A small helical binder for an MPN domain protein

The surface we are looking at belongs to an MPN domain-containing protein from Kouleothrix. It is made of two helices and the loops beside them, with hydrophobic side chains lying among charged ones. A 91-residue minibinder covers it.

Here is the target, possibly one domain of a longer protein: MILLENTRLYATHPEVIARALQRWFLRIDPLERDQEHGFVLILDVRNRVKVVDVISIGILNASILHPREVYRRAITLGAASIVIAHNHPSNDCTPSDEDCQITNLLVEAGRVVGIELLDHIIFSRKEFYSFREQHHI

And here is the starting binder: SNEERIEKIEAQERKALAVVDRLYERAKKLSDPKKRKRLVAVAKIKKELTKAAWKDFLNGSEDDYERLKALAKRAKAIGVLTNAEFEALIQ

Predicted structure:
Amino acid sequence: MILLENTRLYATHPEVIARALQRWFLRIDPLERDQEHGFVLILDVRNRVKVVDVISIGILNASILHPREVYRRAITLGAASIVIAHNHPSNDCTPSDEDCQITNLLVEAGRVVGIELLDHIIFSRKEFYSFREQHHI
Amino acid sequence: SNEERIEKIEAQERKALAVVDRLYERAKKLSDPKKRKRLVAVAKIKKELTKAAWKDFLNGSEDDYERLKALAKRAKAIGVLTNAEFEALIQ
Repeated sequence: MILLENTRLYATHPEVIARALQRWFLRIDPLERDQEHGFVLILDVRNRVKVVDVISIGILNASILHPREVYRRAITLGAASIVIAHNHPSNDCTPSDEDCQITNLLVEAGRVVGIELLDHIIFSRKEFYSFREQHHI
Repeated sequence: SNEERIEKIEAQERKALAVVDRLYERAKKLSDPKKRKRLVAVAKIKKELTKAAWKDFLNGSEDDYERLKALAKRAKAIGVLTNAEFEALIQ
């Protein structure tokens, strides 16, 4: 589901991306906020976010964030590069082991596909975690 | 239109292949014939891997996946593809 188009968000500013997603999250049904949402951000060659695409709601696992599904979206939507994001309903943005494993798989797949994963952003109501800022990618 | 969409995808694939194309052009300039032959072969295999990954990820057919898997296994066996890259494509 395409959430945003023609944004003024840039991948070089993960806090700005996180704040944008947090603001959108406040507009949705409160009952849905207790569910994890997965996002693929489609970037142009200048790292501008062209599209924010919601790829899952409620069930977020390795099958949905698998490189085949993420990069299919990236190819279809014309990405030069991508950022992925998801929320933690628990207000704890610490990556799980699965979050780290999926991130590493996407980095490696991106090298073969030729579409780079620039960041993975985890957000809650007030906080965020950027894999790139934390030197994990 | 469908034709415009296909053209955009093909143009983007060419951009994604730019790294492999640079490797191929560097390989053709090597004066050592053994080194040139090996690096040309590596570049060709990497190009086919990227194309096969695009086709499988875009179409998702069983035939496309089996072709990618077979190529990836061969590429890993000869050291062109790392274990991490292989796992990311297949599992």

All structures and binding outcomes here are computational estimates, and none has been measured.

The binder's second helix lays T50, W54, F57 and L58 across the target's P67, R68, Y71, I75, V112 and V113. Its fourth helix meets the target's L105, E108, A109 and V112, and its first reaches the loop residues G78 and G114. Each round makes a change to the binder and compares the result with the best design so far, the incumbent.

We begin with A53N, in the second helix, where the alanine just grazes the target's V113. Introduced into the binder, it gives a predicted affinity that is severely compromised. No reliable bound arrangement emerges. A larger, polar amide probably fits poorly beside that valine.

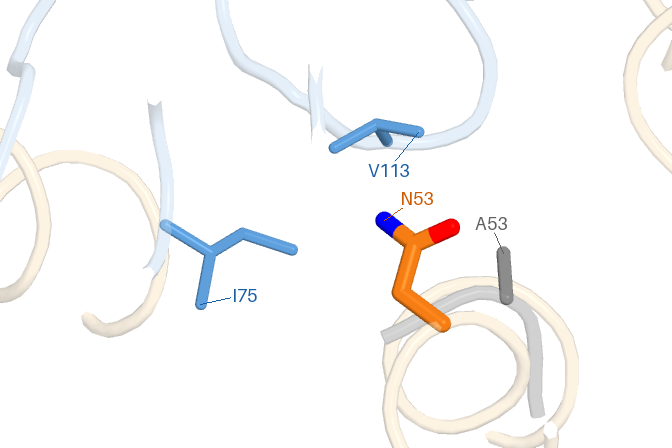
A53N overlaid on the earlier pose near the target's I75 and V113, with the old side chain gray, the new one orange and target residues blue. In every panel, a dashed line is a polar contact in that particular model; the description keeps to bonds found in a majority of the models.

Next is L58V, further along that helix, where leucine rests against the target's I75. Carrying it, the binder is predicted to bind far worse than the incumbent. Its placement becomes uncertain. Valine is shorter and less comfortable in a helix, and may not reach I75.

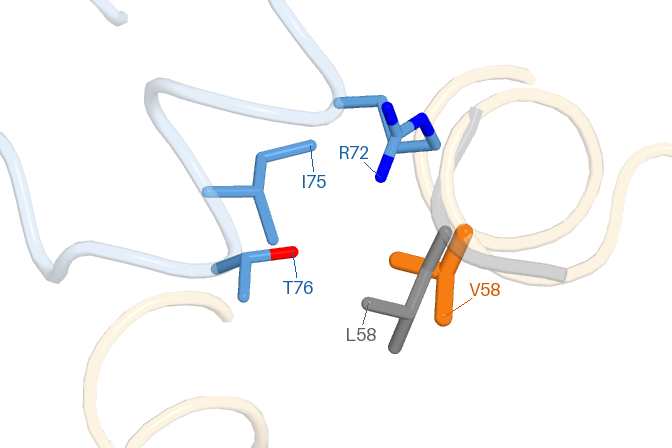
L58V with the target's R72, I75 and T76.

T50S alters a threonine that hydrogen-bonds to the backbone of the target's V112 and leans on V113. Of the two designs, the better predicted binder is the incumbent, by a wide margin. The variant has no dependable pose. Serine keeps the hydroxyl, so the missing methyl seems to matter, perhaps by packing and by aiming the hydrogen bond.

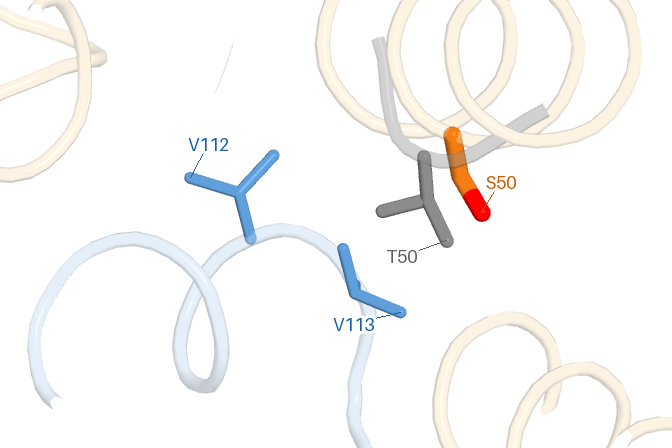
T50S overlaid on the earlier pose, with the target's V112 and V113.

L81A shortens a loop leucine that only brushes the target's V112. The predicted affinity falls steeply. The complex can no longer be modelled with confidence. So light a contact hardly explains this, and the leucine may instead support the binder's own fold.

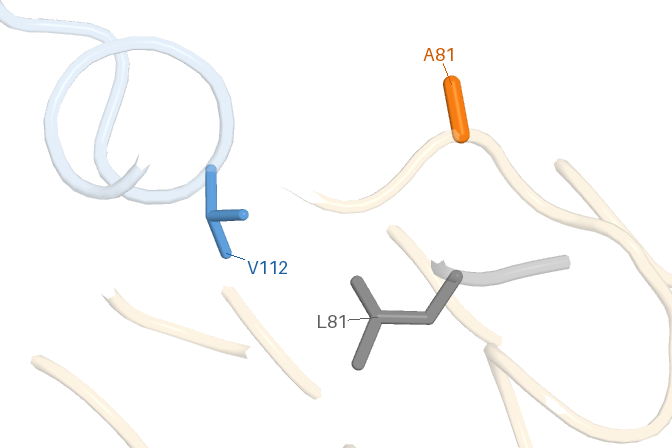
L81A overlaid on the earlier pose, with the target's V112.

In the fourth helix, A88Q replaces an alanine nestled against the target's L105, E108 and A109. With glutamine, the binder is expected to bind much worse than the incumbent. No convincing docked structure appears. The helices probably approach too closely here for a long side chain.

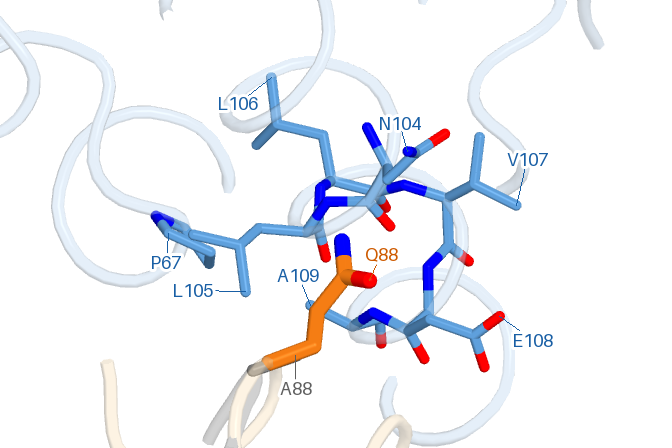
A88Q overlaid on the earlier pose, with target residues including L105, E108 and A109.

L81I returns to the loop leucine at the edge of the target's V112. Between incumbent and variant, the prediction favors neither, so leucine stays. Isoleucine makes no lasting target contact, and the binder's F57 trades the target's P67 for I75. Taken with the alanine result, this suggests that hydrophobic bulk at 81 counts for more than touching the target.

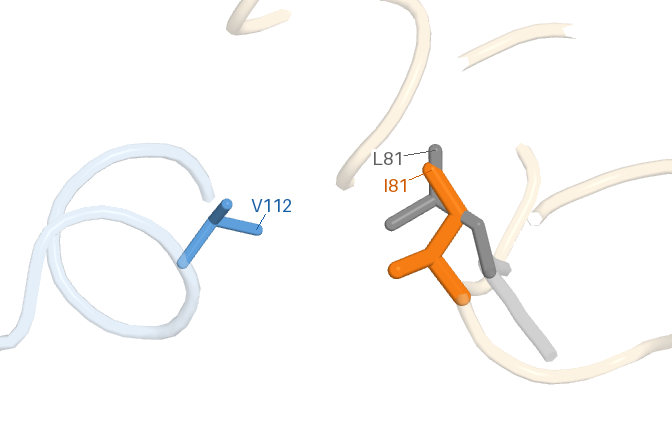
L81I with the target's V112.

In the first helix, I9P replaces an isoleucine that skims the target's I75. The predicted affinity is compromised. Proline still skims I75, and the binder's F57 again shifts from P67 to I75. That shift was harmless last round, so the likelier cause is proline disturbing the helix, since it has no backbone amide hydrogen to donate.

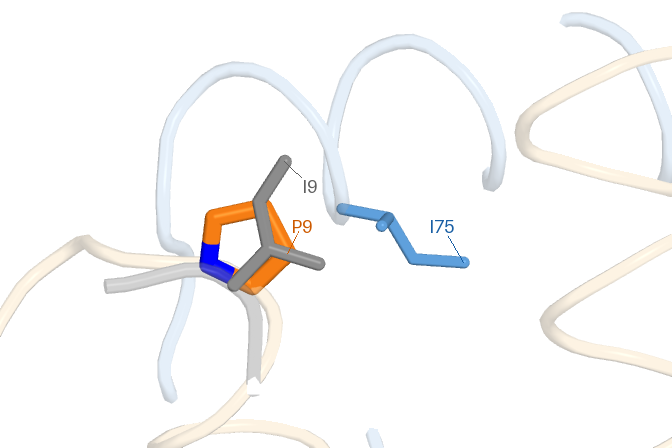
I9P with the target's I75.

R5Y changes an arginine one turn earlier, in faint contact with the target's T76. Carrying it, the binder is predicted to bind like the incumbent, and arginine stays. Tyrosine touches T76 just as faintly, while the binder's I9 settles against I75. This peripheral position seems to care little which of the two it holds.

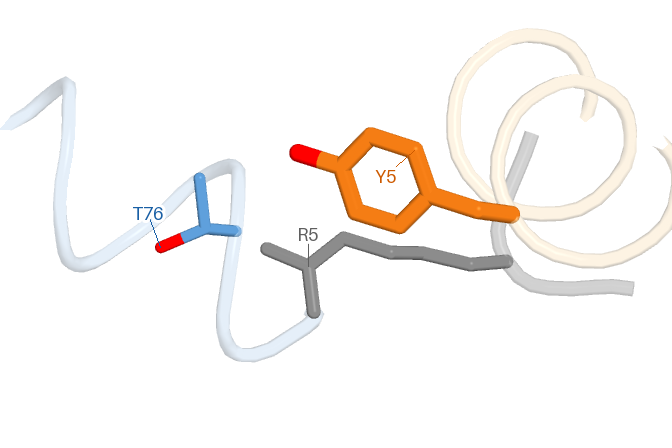
R5Y with the target's T76.

A16V, also in the first helix, alters an alanine that sits against the target's G114. The better predicted binder of the pair is the variant, which becomes the incumbent. Valine keeps the G114 contact, though the binder's Q12 comes off G78. Glycine has no side chain, and a little more bulk may fill the space it leaves.

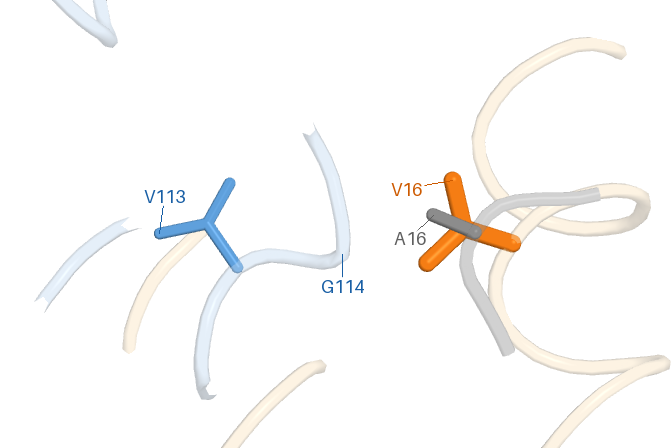
A16V with the target's V113 and G114.

With V16 in place, we try A88N, at the alanine facing the target's L105, E108 and A109. The resulting affinity is predicted to be much weaker. No trustworthy pose is found. Asparagine is shorter than glutamine, but apparently still too large or too polar for this spot.

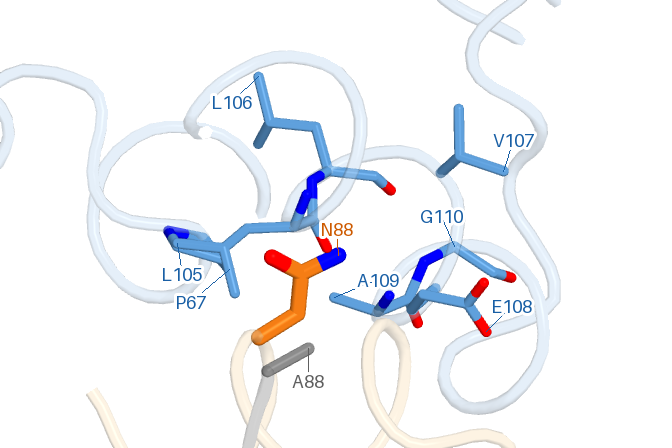
A88N overlaid on the earlier pose, with target residues including L105, E108 and A109.

E85R reverses a charge in the fourth helix, where glutamate lies on the target's V112, close to the similarly negative E108. This binder is predicted to bind far worse than the incumbent. Its position on the target is unresolved. We might have expected a salt bridge with E108, but the target's R111 is also nearby, and glutamate may suit the surroundings as a whole.

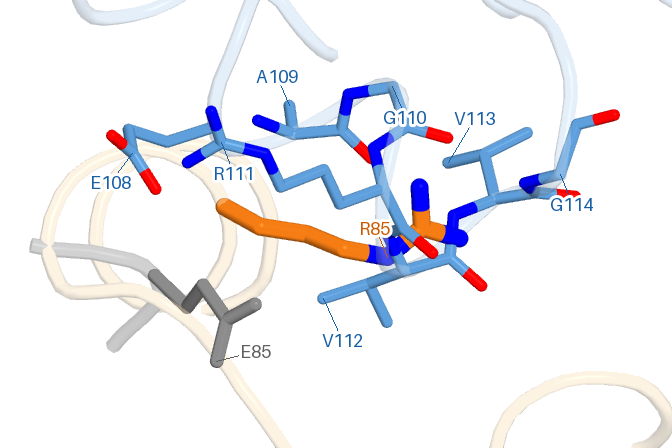
E85R overlaid on the earlier pose, with target residues including E108, R111 and V112.

E85H puts a ring in place of that same glutamate beside the target's V112 and E108. The incumbent is by far the better predicted binder. Again no pose is credible. Histidine is mostly neutral, so added positive charge cannot explain both losses. Glutamate itself seems to contribute something the contacts do not reveal.

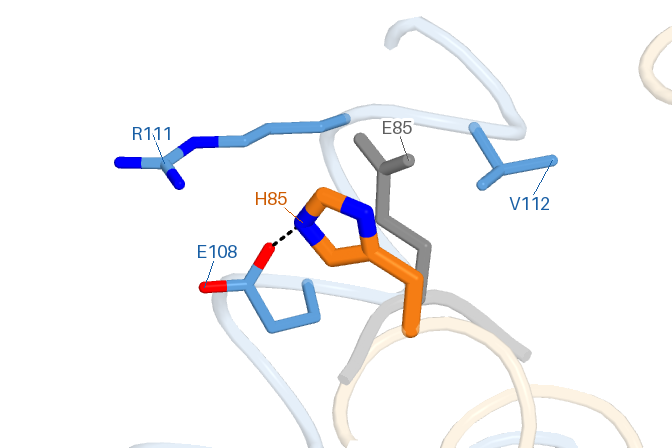
E85H with the target's E108, R111 and V112.

Back in the second helix, D56R replaces an aspartate that forms a salt bridge with the target's R68. Modelled affinity drops sharply. The binder finds no well-defined seat. Setting one arginine against another probably turns attraction into repulsion.

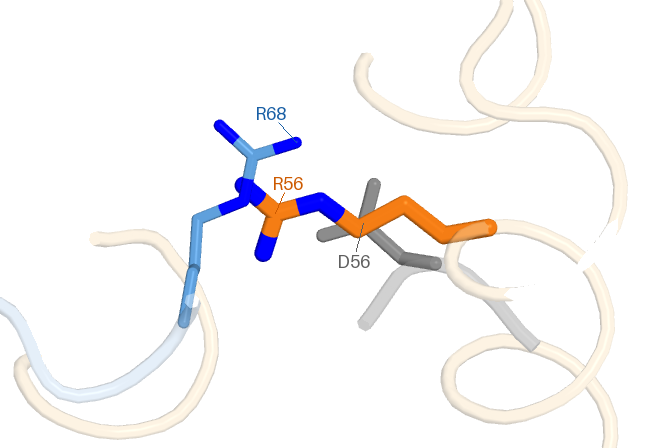
D56R overlaid on the earlier pose, with the target's R68.

A88K brings lysine to the alanine lying against the target's L105, E108 and A109. Carrying it, the binder is predicted to bind much more weakly than the incumbent. The complex is again poorly defined. Any attraction to E108 fails to compensate. Glutamine, asparagine and lysine together suggest a shortage of room, although all are also polar.

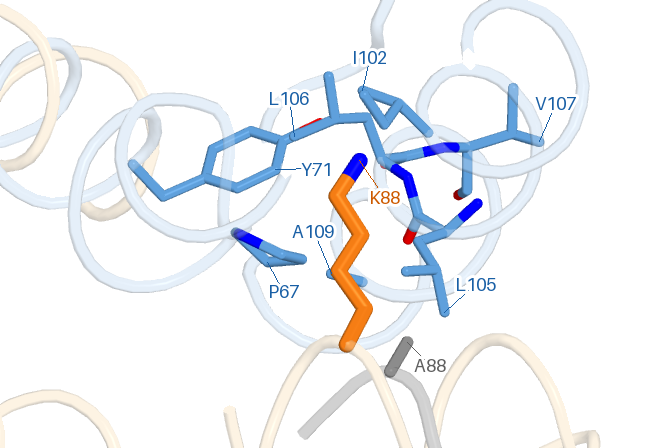
A88K overlaid on the earlier pose, with target residues including Y71, L105 and A109.

V16L enlarges the valine that rests on the target's G114. The prediction strongly prefers the incumbent. With leucine, no bound structure can be trusted. The space seems to have a narrow size limit, with valine filling it better than alanine and leucine overfilling it.

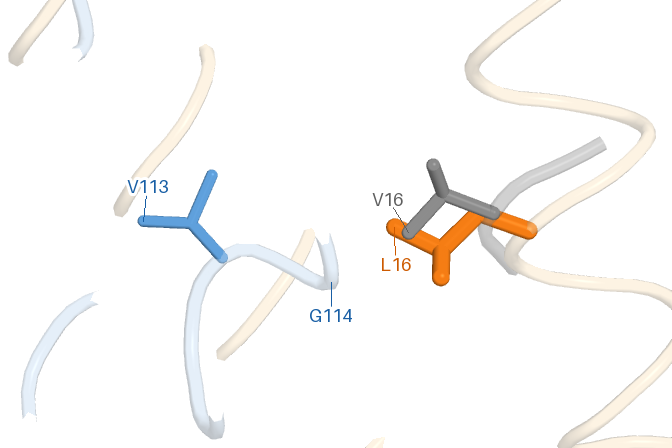
V16L with the target's V113 and G114.

L58W puts tryptophan where leucine meets the target's I75. The predicted affinity is badly compromised. The docking becomes unreliable. Since the smaller valine also fared poorly, this position appears to need leucine's size and shape, and hydrophobicity alone is not enough.

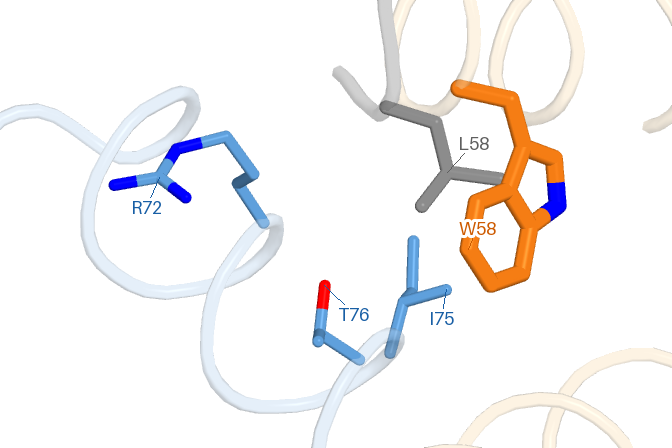
L58W overlaid on the earlier pose, with the target's R72, I75 and T76.

Y24E changes a first-helix tyrosine that has no persistent contact with the target. Carrying it, the binder is predicted to bind better than the incumbent, and takes its place. Glutamate has no persistent contact either, so the interface offers no explanation. An effect on the binder's own helices or overall charge is possible.

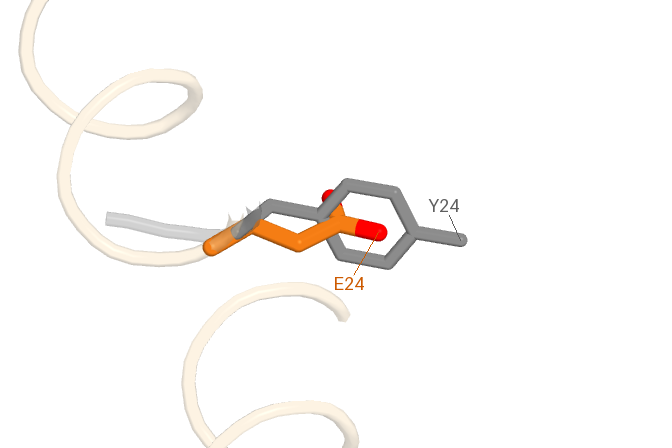
Y24E, with no target residue close enough to be drawn.

On top of V16 and E24, D56Y replaces the aspartate paired with the target's R68. Of the two, the better predicted binder is the variant, and the change is kept. Tyrosine packs against R68, and the position makes a backbone hydrogen bond to it. The salt bridge is evidently dispensable. An aromatic ring can lie favorably along an arginine, without the repulsion that a second arginine probably brings.

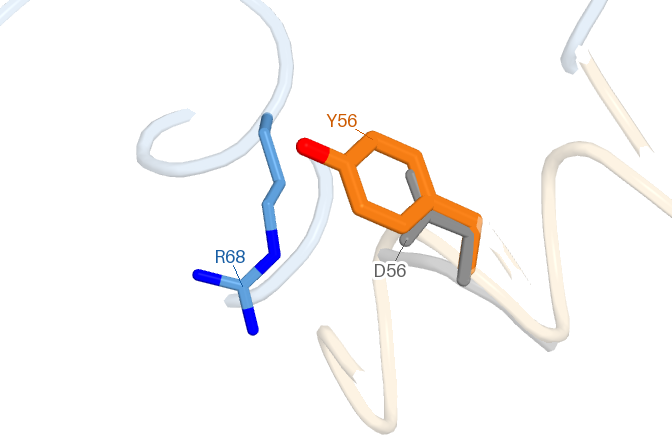
D56Y with the target's R68.

That makes the overall best the design carrying A16V, Y24E and D56Y. It is predicted to bind far better than the start, with a confidently modelled interface.

Its sequence is: SNEERIEKIEAQERKVLAVVDRLEERAKKLSDPKKRKRLVAVAKIKKELTKAAWKYFLNGSEDDYERLKALAKRAKAIGVLTNAEFEALIQ

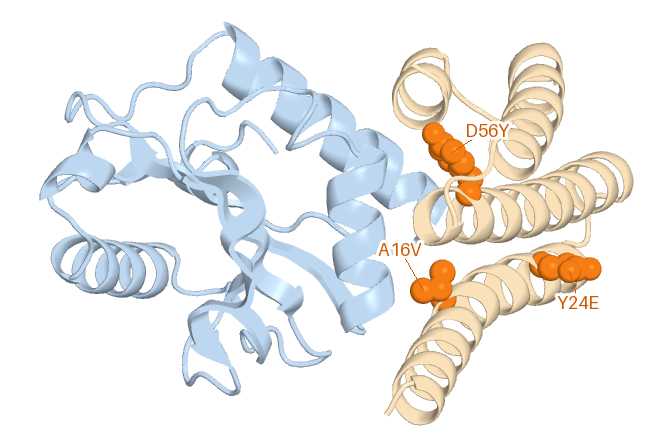
The whole final complex, with the target pale blue, the binder pale orange and side chains that differ from the start as orange spheres.

So what does this target want? The predictions favor a closely fitted, largely hydrophobic face. At its center, the binder's T50 and W54 pack on the target's V113 and hydrogen-bond to the backbone of V112 and V113, respectively. The binder's W54 and L58 cover the target's I75, F57 spans P67, R68, Y71 and V113, and A84 and L89 meet E108 and V112. Around the rim, the binder's I9, Q12 and Q91 reach the target's T76, A79 and H66. Several of these, including W54 and F57, were never varied, so their importance rests on the modelled contacts alone.

Among the binder positions tested, the predictions favor threonine at 50, leucine at 58, alanine at 53 and 88, valine at 16 against the target's G114, and tyrosine at 56 against its R68. They also favor a bulky aliphatic residue at 81 and, for less clear reasons, glutamate at 24 and 85. They argue against larger polar groups at the close-fitting alanines, leucine at 16, trimming 50 or 81, resizing 58, proline at 9 and a positive charge facing R68.